Our target is a THUMP domain-containing protein from Spiruromorpha, possibly a single domain of it: MRYSMEKNKKRRDRFRYNQNVKQRWVESGCCGLFFTCNGNEKQAVREAYNVIEQALEIWKKDGHSEEDSDDELAEKGTNFGSDQEDVADSVKRFCDQARSDSRNVKKRKIWQRPTGTNNCLFFTVKGVNDKNVYDFVDYLVEMVLKERCCRLLQRVWPVERTCRVDMVELDMEVSRLVSRHFHPTEDGKWPTYLFDFKARNNDSLGKGDVMDMVLLALKQLAPDSHVSLDNPHIAVLVQIVHKSVMLSCIKHFLARRKLSLHHKK

Our starting binder is this nanobody, numbered sequentially along its chain: QVQLVESGGGLVQAGGSLRLSCTASGRTSSILQIAWFRQAPGKEREFLATVDYLVDETYYMDSVKGRFTISRDKGKNTVYLQMDSLKPEDTAVYYCTANVRSPSGEQYWGQGTQVTVSS

The predicted pose of the binder on its target:
Amino acid sequence: MRYSMEKNKKRRDRFRYNQNVKQRWVESGCCGLFFTCNGNEKQAVREAYNVIEQALEIWKKDGHSEEDSDDELAEKGTNFGSDQEDVADSVKRFCDQARSDSRNVKKRKIWQRPTGTNNCLFFTVKGVNDKNVYDFVDYLVEMVLKERCCRLLQRVWPVERTCRVDMVELDMEVSRLVSRHFHPTEDGKWPTYLFDFKARNNDSLGKGDVMDMVLLALKQLAPDSHVSLDNPHIAVLVQIVHKSVMLSCIKHFLARRKLSLHHKK
Amino acid sequence: QVQLVESGGGLVQAGGSLRLSCTASGRTSSILQIAWFRQAPGKEREFLATVDYLVDETYYMDSVKGRFTISRDKGKNTVYLQMDSLKPEDTAVYYCTANVRSPSGEQYWGQGTQVTVSS
Repeated sequence: MRYSMEKNKKRRDRFRYNQNVKQRWVESGCCGLFFTCNGNEKQAVREAYNVIEQALEIWKKDGHSEEDSDDELAEKGTNFGSDQEDVADSVKRFCDQARSDSRNVKKRKIWQRPTGTNNCLFFTVKGVNDKNVYDFVDYLVEMVLKERCCRLLQRVWPVERTCRVDMVELDMEVSRLVSRHFHPTEDGKWPTYLFDFKARNNDSLGKGDVMDMVLLALKQLAPDSHVSLDNPHIAVLVQIVHKSVMLSCIKHFLARRKLSLHHKK
Repeated sequence: QVQLVESGGGLVQAGGSLRLSCTASGRTSSILQIAWFRQAPGKEREFLATVDYLVDETYYMDSVKGRFTISRDKGKNTVYLQMDSLKPEDTAVYYCTANVRSPSGEQYWGQGTQVTVSS
């Protein structure tokens, strides 16, 4: 909205193939799962619903109740302007018919939130919040790699929190992220880190500006933590997708090939 | 600039309790995080616990988890460390620290308060 006319025109030209997606982005304050795919987006959405549902079943069997988590967070984070034009709802109806053998009054567990960007899929999940989203995604990744049940999805990231593409809001949210994840471990040593950045369908913020912000937060909150480019304990991941920023701190990021859903060839 | 003053230290018998206070003054709106450290004679400073001002969440090292509780009174610019089930090995000078929003990444320290736990 405050973009220059040239930037807005550039976005409209890129979005004409996906006419409705340029009007949507993930609302601030969401916690969820961010997937990428390489085309065939409708089938990739169906695949994402299936793997999340399977991960939820494993999650429940390990003693995690879907009702013990903050359902309010998942529901609040799903209100993104309007749900009226959500393409995922039509795909979800097909998937629900294939899964359901009865017409009971079931509550929805998984919501796709439009990202406004091709091949970028975001989901909020009932019972998955900022206290457990990392563990949930670990379960999902382990399951997918063992069962090889993803053909279209390429990567998944836990997203602890979304915010606007705004330097003031982002600075605050980066500080919160660092404060939550950077503490001495049981041996008294501070974790090492890597900064990772990707912008998709947005060029209003550069990697350098975001990196300076993350490094300053680390200097303020975790001055004894050092960079490790090849074996970090924590990857501070900042991803811009259209008008949203997605924030994560991910353990073993490089060792897990940035959370690829496919085995190394 | 932030100033920190600790209070509430003293002598206590093993199994007893103390509550330390850390009162902040100055540019307290810049505070991102308050932490407690301690230093026993001949040992390095040891991080104990922290409270984050942005999300109002706490973190504890395993050595004090379950015995120590950090809490915050926003109205008084004060952070407390409630120490229960004290042991002689908890004997140390206790410091509070503030990490603040600044270009230089400054961390402010109080002067410390002595806690002595007798057997």

No experiment stands behind these structures or binding outcomes; they are all computed.

## Trial 1: CDR1 and CDR2

As a result of Q33->L/D52->E/L54->I, predicted affinity falls sharply. Binder Q33 and D52 start out hydrogen-bonded to target S179, while binder L54 rests against target S175 and R176. The variant cannot be placed reliably. Leucine cannot make glutamine's side-chain hydrogen bond, but we can't blame any one mutation.

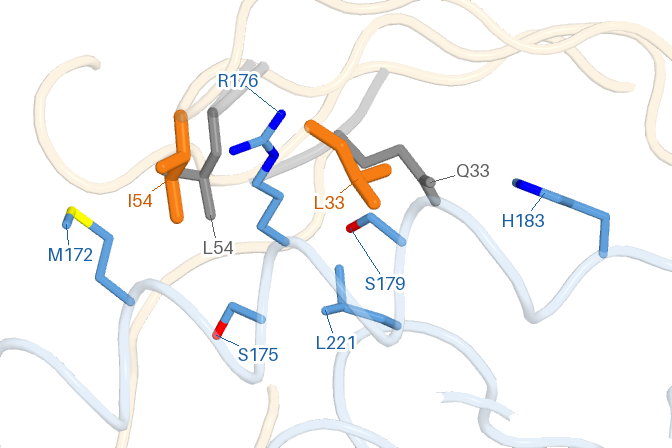
L54->I and Q33->L near target S175, R176, S179 and L221, with old side chains gray, new ones orange and target residues blue. In every panel, a dashed line is a polar contact in that particular model; the text counts only contacts that most of the models share.

## Trial 2: CDR1 and CDR3

The L32->I/N99->I/R101->Y variant loses much of its predicted affinity. In the baseline, binder L32 and N99 lie against target Q220 and L221, and binder R101 forms a salt bridge with target D171. Tyrosine removes that positive charge, but without a credible pose, the cause stays open.

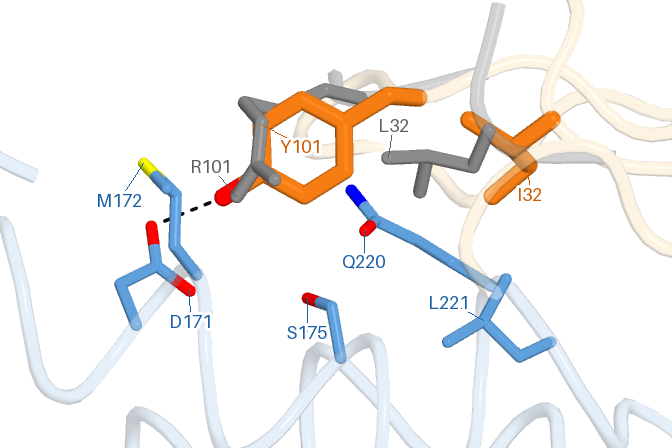
R101->Y and L32->I near target D171, Q220 and L221.

## Trial 3: Position 101

Now we make R101->S alone. What follows is a large impairment in modelled binding, with no dependable pose. Serine is short and neutral, so it cannot form the salt bridge with target D171. Arginine's reach, its charge or both may matter.

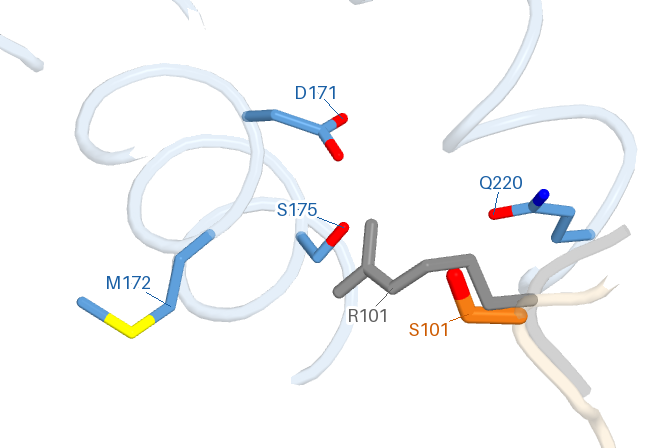
R101->S laid onto the baseline pose, near target D171 and Q220.

## Trial 4: CDR2 and CDR3

With D52->N/L54->I/S102->T, predicted affinity increases greatly, giving us a new baseline. The pose shifts. Binder N52 keeps the hydrogen bond to target S179 and also bonds to the side chain and backbone of target S175, plausibly because an amide can donate hydrogen bonds as well as accept them. Binder I54 trades target R176 for M172, and binder T102 retains the backbone bond to target Q220.

Elsewhere, binder Q33 gains a bond to the backbone of target L221, binder F37 and F47 meet target P184 and H183 respectively, and binder D62 escapes the like charge of target E186. Binder R101 loses its salt bridge, so that pairing appears dispensable here. No single mutation can take the credit.

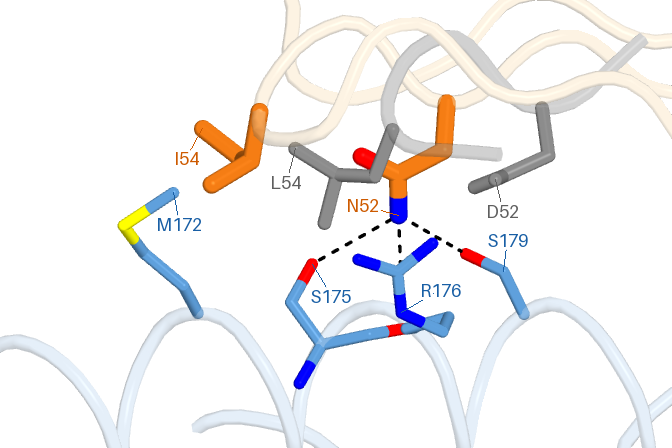
D52->N and L54->I near target M172, S175, R176 and S179.

## Trial 5: Position 32

The L32->R variant loses a great deal of predicted affinity. Leucine sits against target Q220 and L221, whereas arginine pairs with target D171, touches A217 and hydrogen-bonds to Q220. Those attractive contacts don't explain the loss. But notice that binder residues 32 and 99 both leave target L221, so giving up hydrophobic packing may be the cost.

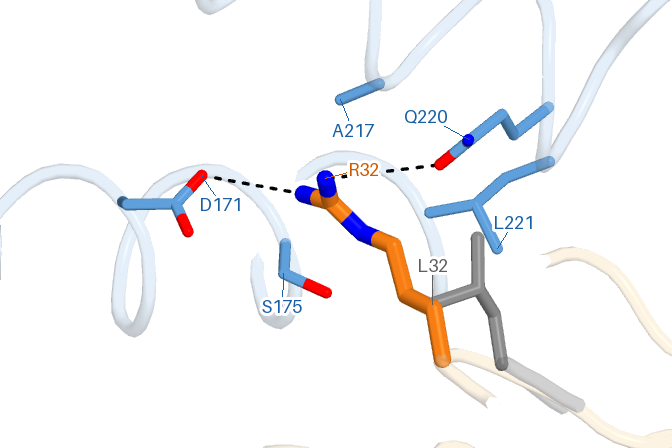
L32->R near target D171, A217, Q220 and L221.

## Trial 6: CDR3

We change the binder by N99->Y/R101->G/P103->L, and modelled binding is severely impaired. Beforehand, binder N99 bonds to the backbone of target Q220 and contacts L221, while binder R101 and P103 only graze the target. Afterwards, no convincing pose emerges. Added bulk or an altered loop shape could be responsible.

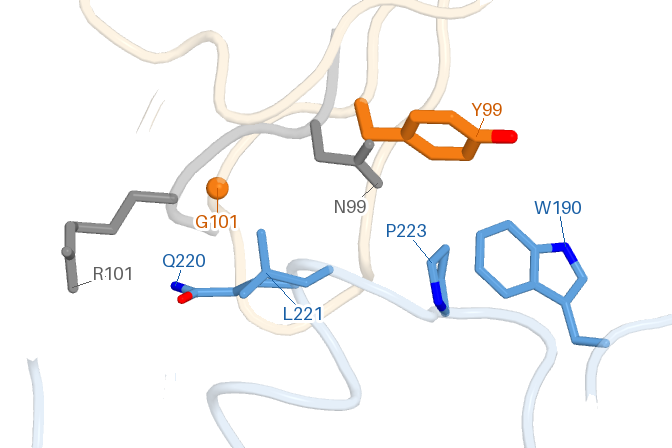
N99->Y and R101->G near target W190, Q220, L221 and P223.

## Trial 7: Position 33

As a result of Q33->S, predicted affinity decreases. Glutamine hydrogen-bonds to target S179 and the L221 backbone, and nestles against L221. Serine only brushes that leucine, suggesting it is too short. Binder N52 also loses a bond to target S175.

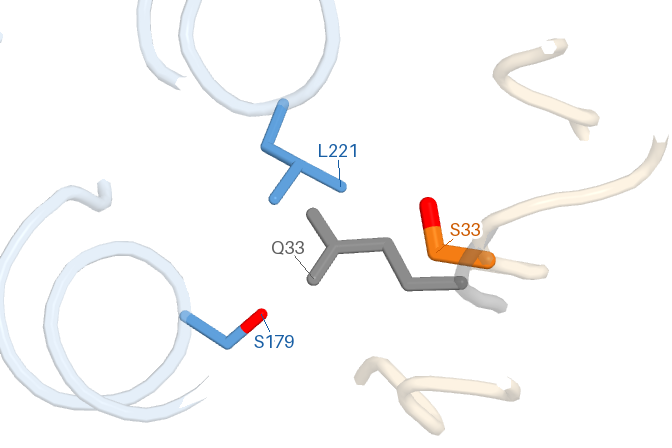
Q33->S beside target S179 and L221.

## Trial 8: Positions 57, 59 and 101

The E57->D/Y59->L/R101->W variant suffers a large loss of predicted affinity. In the baseline, binder E57 forms salt bridges with target R176 and R180, binder Y59 leans on target H183, and binder R101 skims target Q220. A shorter acid, a missing ring or a bulky tryptophan might each interfere, but we have no trustworthy pose to inspect.

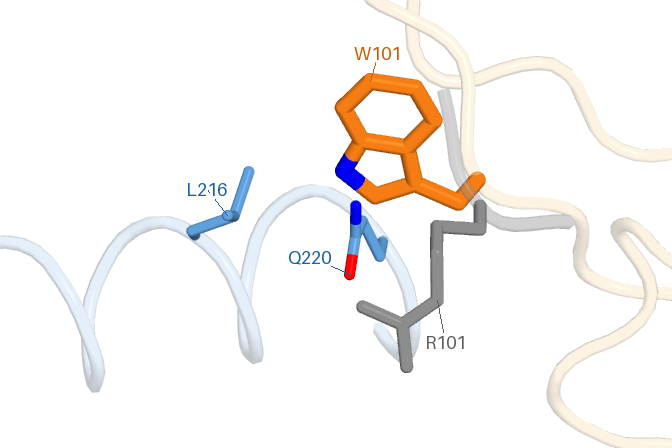
R101->W laid onto the baseline pose, near target L216 and Q220.

## Trial 9: Position 55

Next we make V55->I. Modelled binding is enhanced, and this becomes the baseline. Valine contacts target M172 and R176; in a shifted pose, isoleucine lies along target R176, S179 and R180. Its extra carbon may fit this helix better.

Binder I54 now also reaches target R176 and L221, and binder Y59 bonds to the backbone of target P184. The gain comes even though binder Q33 loses its bond to target S179, and binder F37 and F47 give up their recently acquired contacts.

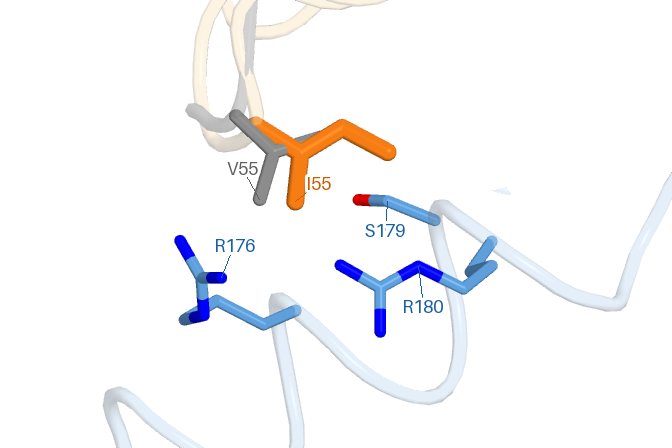
V55->I near target R176, S179 and R180, with the old binder laid onto the new pose.

## Trial 10: Position 52

As a result of N52->S, predicted affinity increases, and we carry serine forward. Both side chains hydrogen-bond to target S179, so the contacts don't explain the difference. Perhaps the smaller one makes that bond with less crowding.

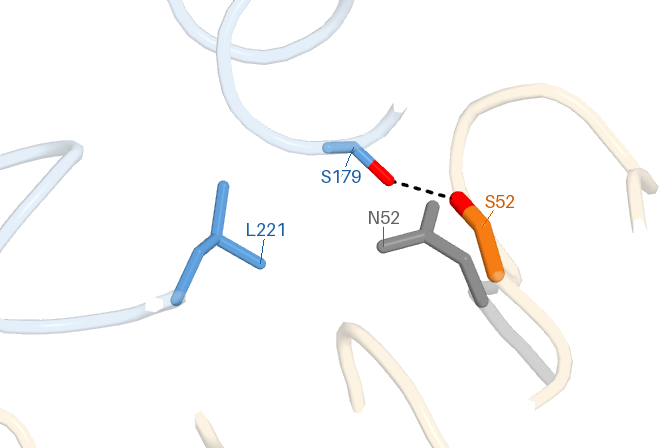
N52->S near target S179 and L221.

## Trial 11: Position 52 again

The S52->G variant shows a steep loss of predicted affinity. Glycine has no hydroxyl to offer target S179 and makes no lasting contact. Binder I54 and I55 lose some packing, although binder E57 gains a salt bridge with target R176. The hydrogen bond at 52 probably helps seat the loop.

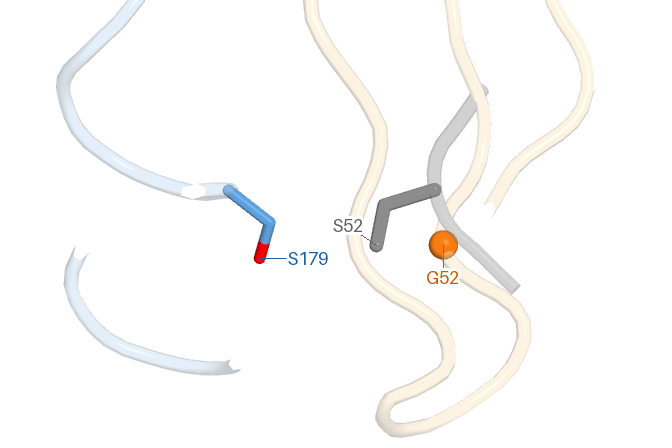
S52->G beside target S179.

## Trial 12: Position 59

The binder is changed by Y59->D. What follows is a major impairment in computed binding, with no reliable placement. Tyrosine lies against target H183 and bonds to the P184 backbone. Aspartate likely lacks the surface and reach to do both.

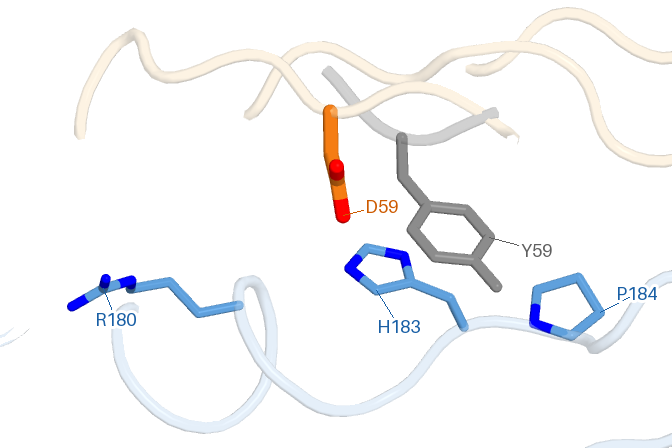
Y59->D near target R180, H183 and P184.

## Trial 13: CDR2

With S52->D/E57->A/Y59->A, predicted affinity drops dramatically, and the pose becomes uncertain. The alanines remove the acid that pairs with target K131 and R180 and the ring that meets target H183. Aspartate replaces the serine bonded to target S179, though it makes that bond in the starting design. We can't separate these effects.

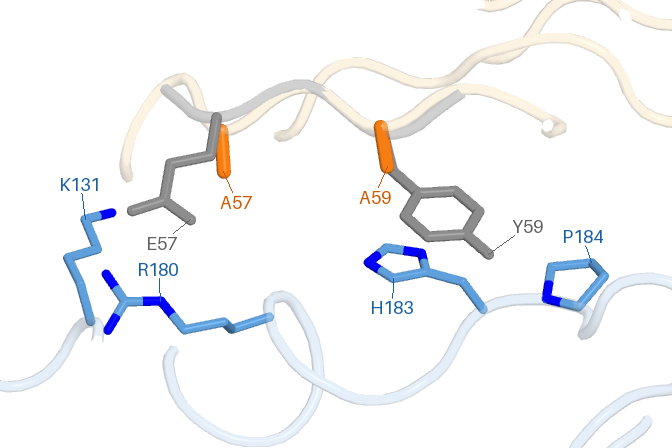
Y59->A and E57->A laid onto the baseline pose, near target K131, R180, H183 and P184.

## Trial 14: Position 32 again

The L32->M variant keeps roughly the same predicted affinity, and the baseline retains leucine. Methionine, also hydrophobic, covers the same target residues, Q220 and L221, while binder I55 slips off target S179.

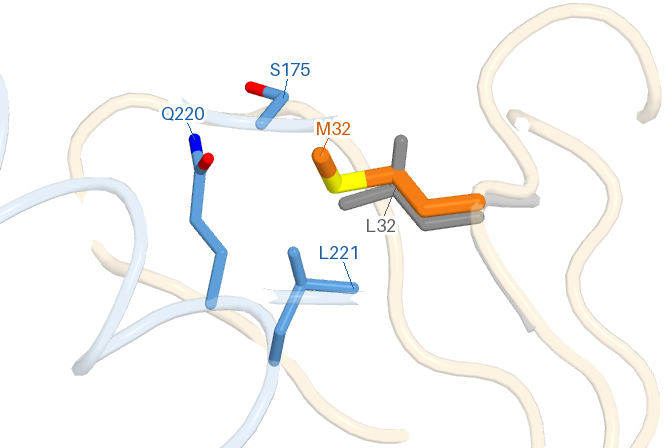
L32->M near target S175, Q220 and L221.

## What this target wants

Our best design carries D52->S/L54->I/V55->I/S102->T and is predicted to bind far better than the start: QVQLVESGGGLVQAGGSLRLSCTASGRTSSILQIAWFRQAPGKEREFLATVSYIIDETYYMDSVKGRFTISRDKGKNTVYLQMDSLKPEDTAVYYCTANVRTPSGEQYWGQGTQVTVSS

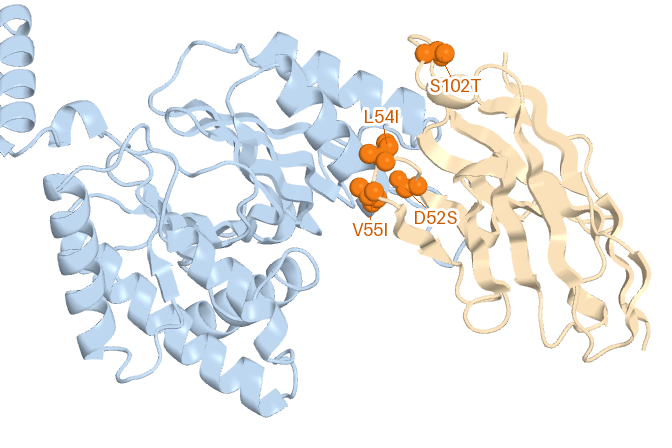
The final complex, with the target pale blue, the binder pale orange and the mutated side chains as orange spheres.

So what do the predictions favor? Along the target helix bearing S175 to R180, they favor a small hydrogen-bonding residue at binder 52 and isoleucine at 55. Binder I54 adds packing and E57 complements target K131 and R180, though neither is tested alone. Binder Y59 suits the target's H183–P184 loop.

Around target Q220 and L221, they favor leucine or methionine at binder 32 and the long, polar glutamine at 33, with binder N99 and T102 supplying hydrogen bonds. They also favor keeping binder R101, which again pairs with target D171 in the final complex.

They argue against arginine at binder 32, serine at 33 or 101, glycine at 52 and aspartate at 59, and against trading snug packing for an extra salt bridge.